# Reading a nanobody interface on a FeoA domain

The target is a FeoA domain-containing protein from Bowdeniella nasicola, and the sequence shown may be just one domain of it.

Target sequence: MTLAQLIAAAPRRGLHRRLPAGSLRITDIDVVPAARLRVREMGLRVGQVIRIAQRGAFGGLVLAIGTSRVAIDRATAQHISVEEIQP

Starting nanobody: QVQLVESGGGLVQPGGSLRLSCAASGSTSGVQVYGWYRQAPGEQRESVASMFVYFGNKYADSVKGRFTISRDNAKNTVALQMNSLKPEDTAVYYCHAGAAGPGSFNDYWGQGTQVTVSS

The two are predicted to dock like this:
């Protein structure tokens, strides 16, 4: 399930869908070749544990990677697959 | 901490142009997105344009091809060039910056500048 699909499947609360609260592990990154180095430099790689910290404009997201925060656009969120981490 | 000061709003006839400017100051090194939002009376604030520092520019469908977001790093300003203005573009326009800090991501807003498109 991509980050974008996970957000779209979340229950609605008012005008917006709720953000998933739990930790996620990146299982696949299928971005275009031109974006691969940039995505990796931001700390986004297969196996990385992340959280979704907040929504951004135009379907973008702010991801938490440890103490770091990174803003990604919608296109990137459509190409990053994740799985929920059980406690 | 980021301070944002907008300028360039005003009254313009349909089909005219305006250029909004937003001066950013303070701790701007952590900024990862700049944006312009707008709010008409009785409406929700909506995203108009965003510039993701590591990705590309995004625009609302209603403004694509007419508005252009840009940044002047030397002056630390963000601009919105608005061409072919329509009465529907009438709103208060707000500059936005999203900035990462240790364990945090904060949103900063300007005071807003009025744009009125009327005959």
């Amino acid at each position: 399930m991509t980050l974008a699909q996970l957000i779209a499947a979340a229950p609605r609360r008012g005008l917006h869908r709720r953000l998933p609260a739990g930790s996620l592990r990146i299982t696949d990154i299928d971005v275009v070749p031109a974006a691969r180095l940039r995505v990796r430099e931001m700390g986004l790689r297969v196996g990385q544990v992340i959280r979704i910290a907040q929504r951004g404009a135009f379907g973008g997201l702010v991801l938490a990677i440890g103490t770091s925060r990174v803003a990604i656009d919608r296109a990137t969120a459509q190409h990053i697959s994740v799985e929920e981490i059980q406690p | 901490q980021v301070q944002l000061v907008e300028s360039g709003g005003g009254l313009v006839q349909p089909g005219g142009s305006l250029r909004l400017s937003c001066a950013a100051s303070g701790s701007t090194s952590g900024v990862q997105v700049y944006g312009w939002y707008r709010q008409a009376p009785g409406e929700q604030r909506e995203s108009v344009a965003s510039m993701f520092v590591y990705f590309g520019n995004k625009y609302a469908d209603s403004v694509k091809g007419r508005f252009t977001i840009s940044r002047d790093n030397a002056k630390n300003t963000v601009a919105l060039q608005m061409n072919s203005l329509k009465p529907e573009d009438t709103a208060v326009y707000y500059c936005h910056a999203g900035a990462a800090g240790p364990g945090s991501f904060n949103d900063y807003w300007g005071q807003g500048t009025q744009v009125t498109v009327s005959s």

The site combines target strands (including Q54, A57, V62 and R69 to I72), helices (including R38, M42 and R74 to T76) and the loop residues F58, T67 and D73. Numbering runs sequentially along each chain, without an antibody scheme.

All complexes here are computed, and effects on binding are estimated from those models rather than measured. Each mutant carries one edit to the binder and is compared with the current lead, initially the starting nanobody.

## CDR3 beside target T67

What does G to T at position 103 do?

Prediction: Affinity is predicted to be lower. The binder's G103 forms backbone hydrogen bonds with target T67 and R69. Threonine rests against T67 but loses both bonds, perhaps because a side chain that branches right beside the backbone distorts the loop.

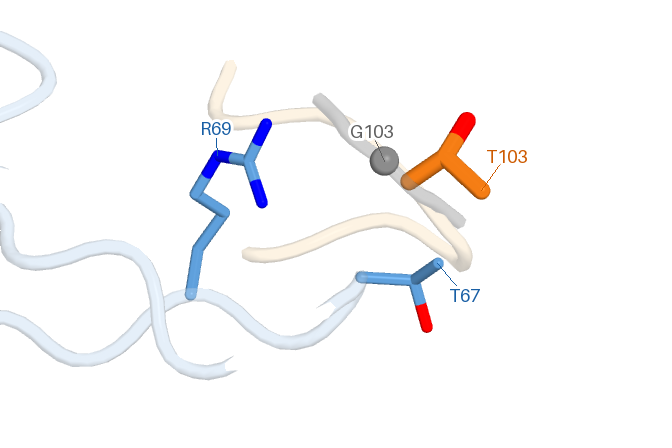
G to T at position 103 beside target T67 and R69, with the old side chain gray, the new one orange and target residues blue. Here and below, any dashes link polar atoms that lie close in one sampled model; the discussion ignores those that don't recur across predictions.

How does G to Y at position 103 fare?

Prediction: The edit is predicted to be tolerated, with no clear gain. Tyrosine keeps both backbone bonds and leans on target T67, so bulk alone seems not to be the obstacle here. The lead is unchanged.

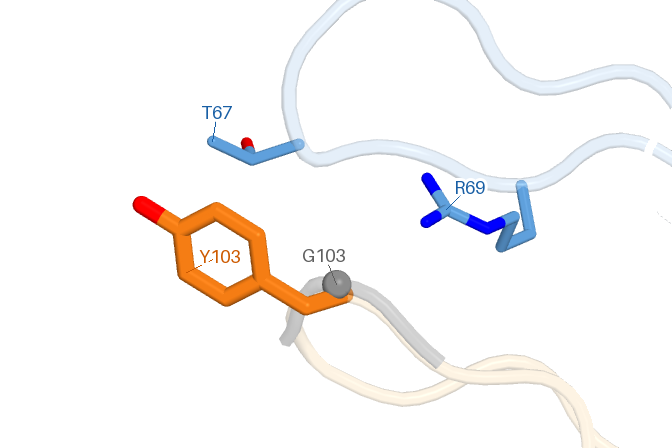
G to Y at position 103, with target T67 and R69.

## CDR1 and CDR2 around target M42 and I72

What follows from Y to V at position 54, in CDR2?

Prediction: Computed binding goes down. Valine still touches target R38 and M42, as tyrosine does, but the backbone hydrogen bond to R38 disappears. The binder's A60 also loses contact with target F58, suggesting that the branched residue shifts the fit beyond its own position.

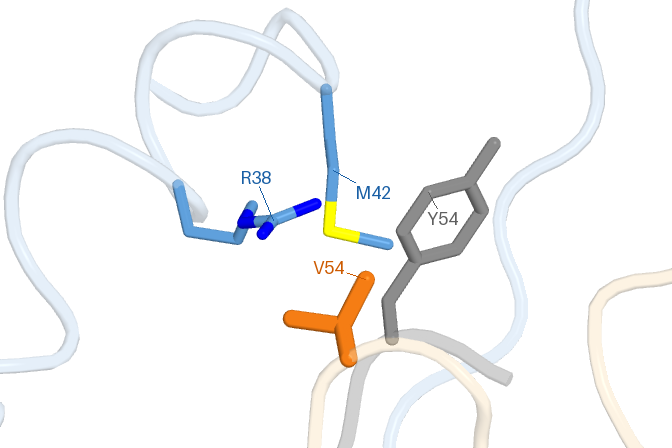
Y to V at position 54, with target R38 and M42.

What about Q to F at position 32, in CDR1?

Prediction: This mutant underperforms in silico. Glutamine hydrogen-bonds to the backbone of target R69 and A71 and lies against V70. Phenylalanine contacts M42, V70 and A71 but cannot form those bonds, and the extra nonpolar contact apparently fails to replace them.

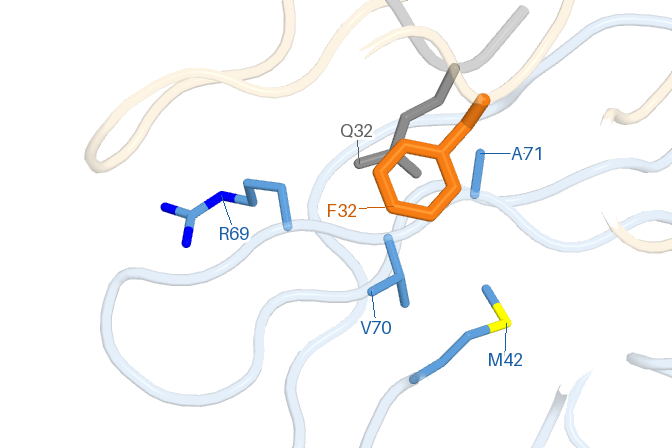
Q to F at position 32, with target M42, R69, V70 and A71.

How does the complex respond to F to E at position 52, in CDR2?

Prediction: The edit is predicted to be severely damaging. The phenylalanine ring sits against target I72 and D73, whereas the glutamate mutant cannot be placed reliably on the target. Putting a negative charge beside a hydrophobic residue and an acidic one is a plausible cause.

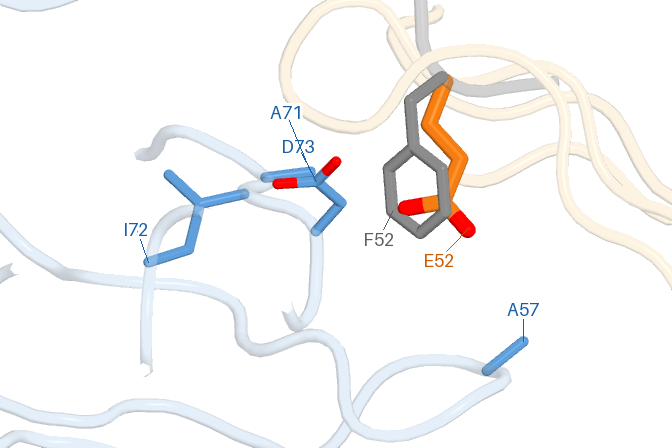
F to E at position 52, laid onto the earlier design's pose, with target A57, A71, I72 and D73.

## CDR3 at target Q54

What is the effect of D to N at position 107?

Prediction: Predicted affinity is higher, and this mutant becomes the current lead. Both residues hydrogen-bond to target Q54, but with asparagine the backbone of binder F105 bonds to Q54 as well. A neutral amide can both donate and accept hydrogen bonds, which may position Q54 for this second partner.

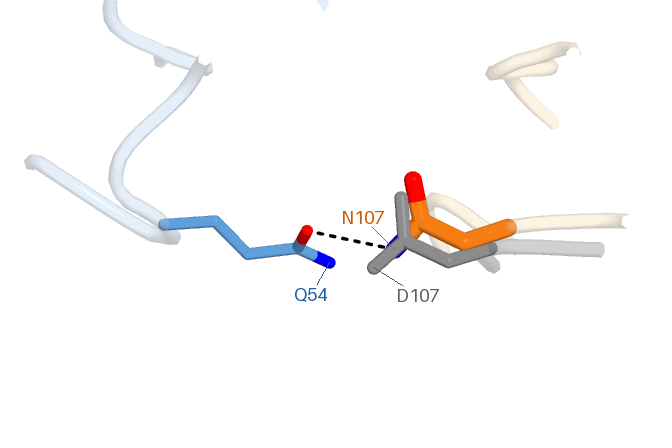
D to N at position 107, with target Q54.

## The CDR2 and CDR3 loops

What happens with G to A at position 56, in CDR2?

Prediction: The mutant is inferior by the score. Both residues only graze target D73, so the contacts do not explain the drop. The loop may need a backbone shape that glycine adopts more easily.

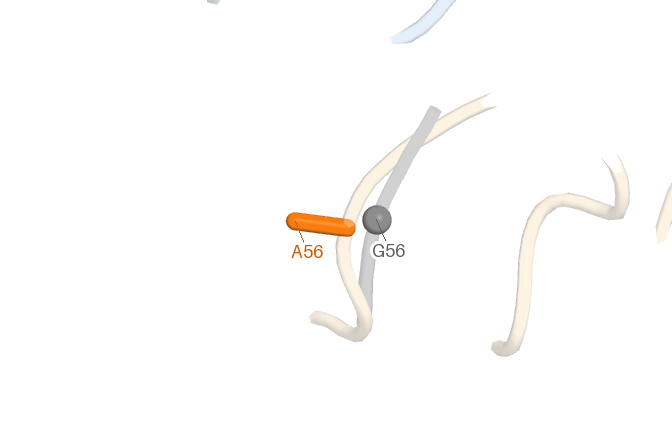
G to A at position 56, with no target residue close enough to be drawn.

Does P to L at position 102, in CDR3, make a difference?

Prediction: Computed binding stays about level. Proline brushes target T67 and leucine makes fuller contact with it, but that earns no clear benefit, and proline stays.

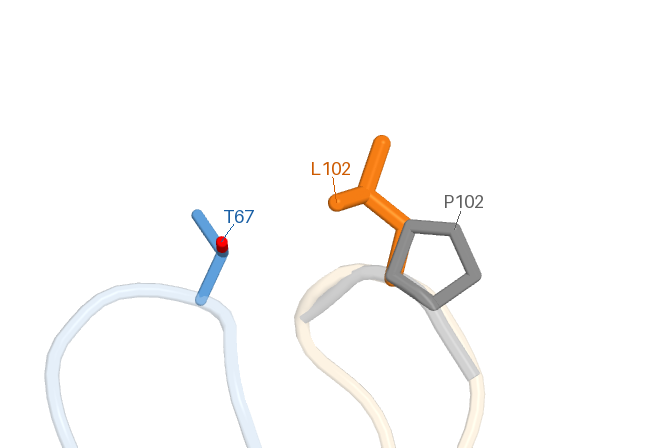
P to L at position 102, with target T67.

How does Y to A at position 54 compare?

Prediction: It performs much like the current lead in silico and is not adopted. Alanine retains contact with target R38 and M42 and, unlike valine in the earlier background, keeps the backbone bond to R38. That bond seems to matter more than the aromatic ring.

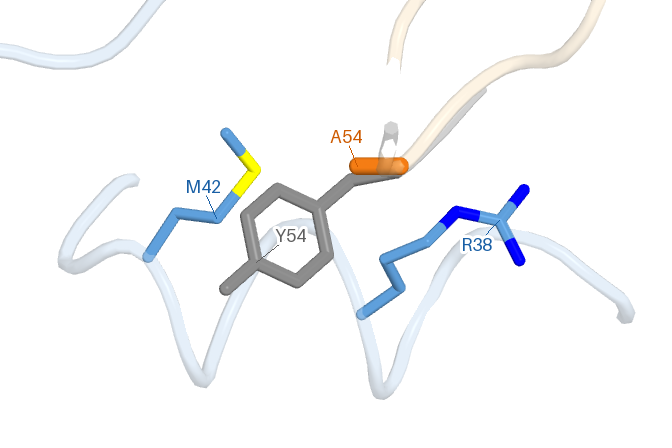
Y to A at position 54, with target R38 and M42.

What comes of S to E at position 104, in CDR3?

Prediction: Predicted affinity is essentially unchanged. Serine skims target T67 and R69, and glutamate skims only R69. Despite the opposite charges, no salt bridge appears, and serine remains.

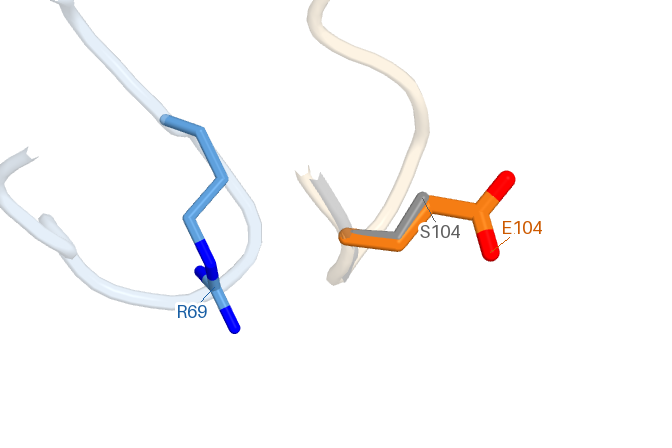
S to E at position 104, with target R69.

What does N to T at position 107 do?

Prediction: Computed binding falls. Threonine makes no consistent target contact, so the asparagine's bond to target Q54 is lost, along with the one from the backbone of binder F105. The shorter reach of its hydroxyl is a likely reason, and asparagine stays.

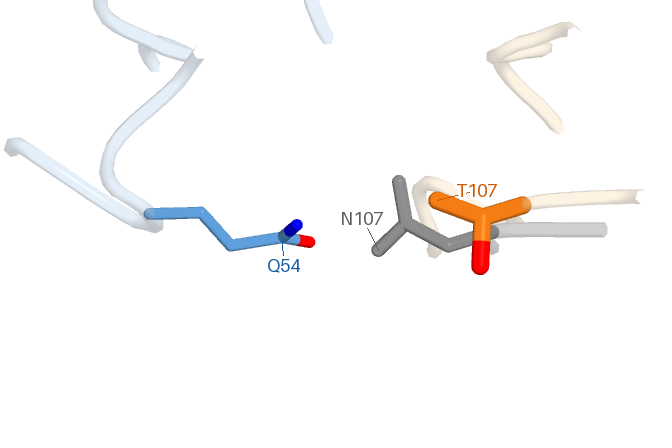
N to T at position 107, with target Q54.

And S to A at position 104?

Prediction: The edit is predicted to be neutral and is not kept. Alanine lies at the fringe of target T67 and R69 just as serine does, suggesting that the hydroxyl contributes little.

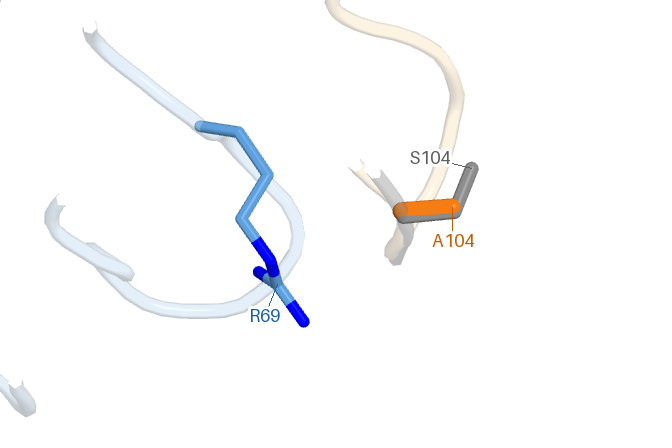
S to A at position 104, with target R69.

## Around target A71 and D73

How does F to Y at position 52 fare?

Prediction: It outperforms the current lead in silico and replaces it, with N107 carried forward. In the preceding lead, phenylalanine contacts target G60, I72 and D73. Tyrosine keeps these contacts, adds A71 and hydrogen-bonds to the backbone of A57. Unlike glutamate, it appears to supply a polar partner without giving up the ring or adding charge.

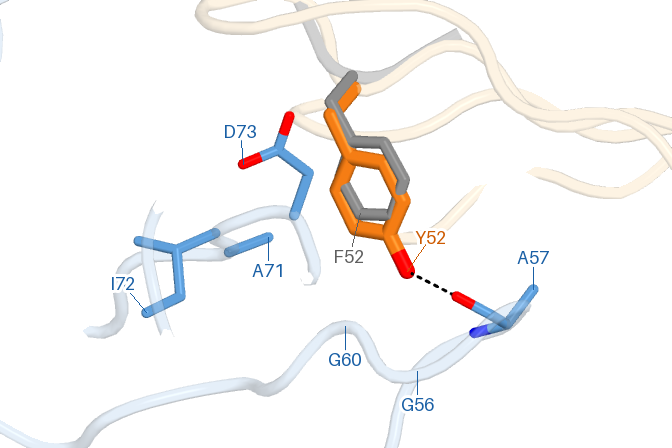
F to Y at position 52, with target G56, A57, G60, A71, I72 and D73.

What follows from F to I at position 105, in CDR3?

Prediction: Predicted affinity is far lower. Phenylalanine spreads across target Q54, V62, R69 and A71 while its backbone bonds to Q54. With isoleucine, no dependable bound arrangement emerges. Hydrophobicity alone seems insufficient, and this surface probably needs the broad, flat ring.

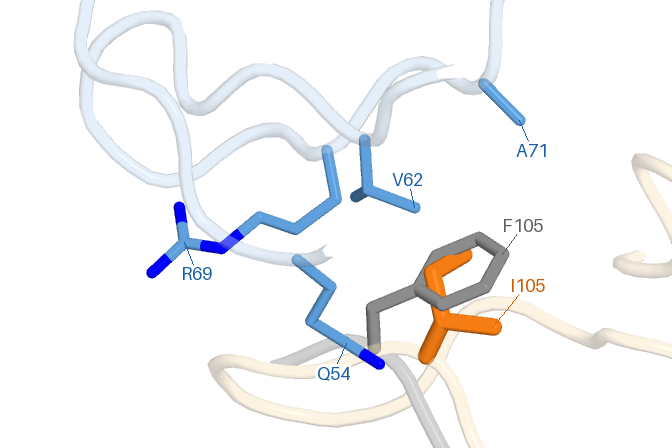
F to I at position 105, with target Q54, V62, R69 and A71.

What is the effect of K to Y at position 58, in CDR2?

Prediction: The mutant is superior by the score and becomes the current lead, retaining Y52 and N107. Lysine forms a salt bridge with target D73 in the starting design, but in the preceding lead it contacts only target F58. Tyrosine lies against F58, D73 and R74 and hydrogen-bonds to D73 and the backbone of A75. Binder Q32 also gains contact with target A71. A rigid ring with a polar tip may suit this mixed surface better than a flexible charged chain.

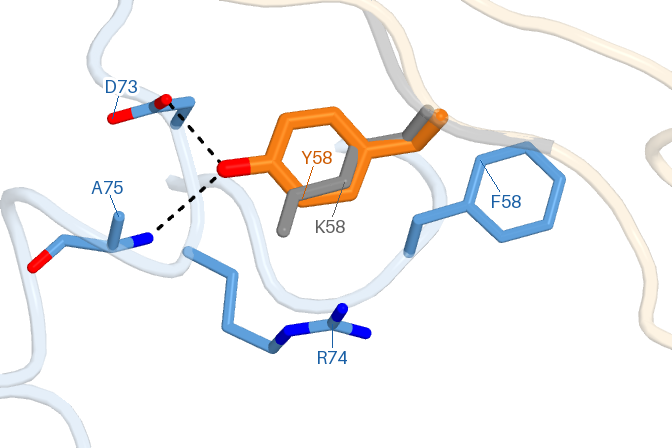
K to Y at position 58, with target F58, D73, R74 and A75.

## CDR3 along target T67 and R69

What happens with G to L at position 103?

Prediction: Computed binding holds roughly steady, so glycine stays. Leucine preserves the backbone bonds to target T67 and R69 and adds contact with T67, while binder Q32 loses its contact with target A71. Like tyrosine, leucine branches farther from the backbone than threonine does, which may be why the bonds survive.

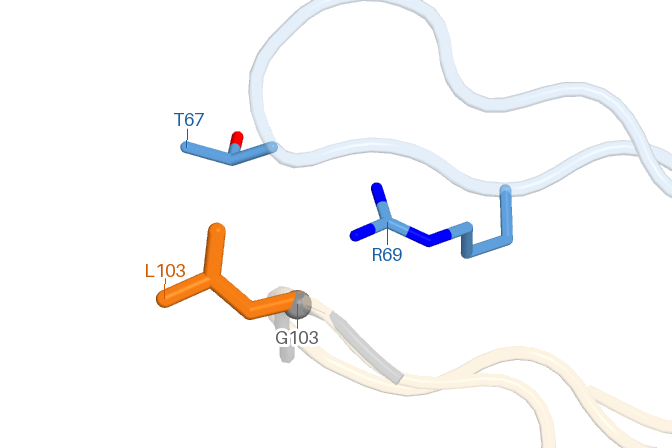
G to L at position 103, with target T67 and R69.

How does S to D at position 104 compare?

Prediction: The two designs are about equal by the score, and the lead stands. Serine and aspartate each make only glancing contact with target R69. As with glutamate, a nearby opposite charge does not produce a salt bridge.

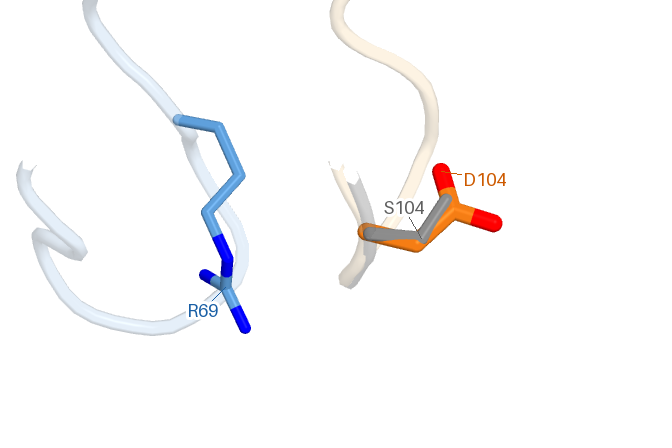
S to D at position 104, with target R69.

## The whole interface

The best design carries D to N at position 107, F to Y at position 52 and K to Y at position 58. Its predicted affinity is far higher than the starting nanobody's, and its interface is modelled with confidence.

Best design: QVQLVESGGGLVQPGGSLRLSCAASGSTSGVQVYGWYRQAPGEQRESVASMYVYFGNYYADSVKGRFTISRDNAKNTVALQMNSLKPEDTAVYYCHAGAAGPGSFNNYWGQGTQVTVSS

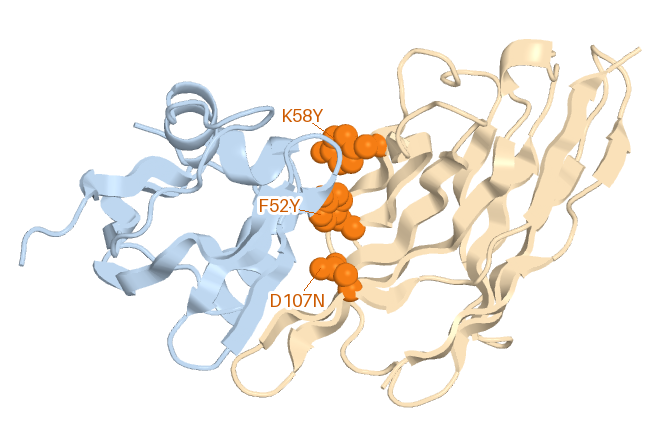
The whole final complex, with the target pale blue, the binder pale orange and side chains that differ from the start as orange spheres.

The predictions favor aromatic rings at binder positions 52, 58 and 105. Tyrosine suits 52 and 58, where it both covers target surface and forms hydrogen bonds, while phenylalanine at 105 spans the strand residues around target V62. They also favor amides: Q32 for the backbone of target R69 and A71, and N107 for target Q54. Binder F55 contacts the patch around target M42 and I72, and framework S47 and A60 meet target F58, though none of these is tested by an edit.

At binder positions 54 and 103, keeping the backbone hydrogen bonds appears more important than side-chain size. Positions 102 and 104 accept the edits tried without clear gain. The predictions argue against valine at 54, threonine at 103 or 107, alanine in place of G56, phenylalanine at 32 and, most strongly, trading the ring for glutamate at 52 or isoleucine at 105.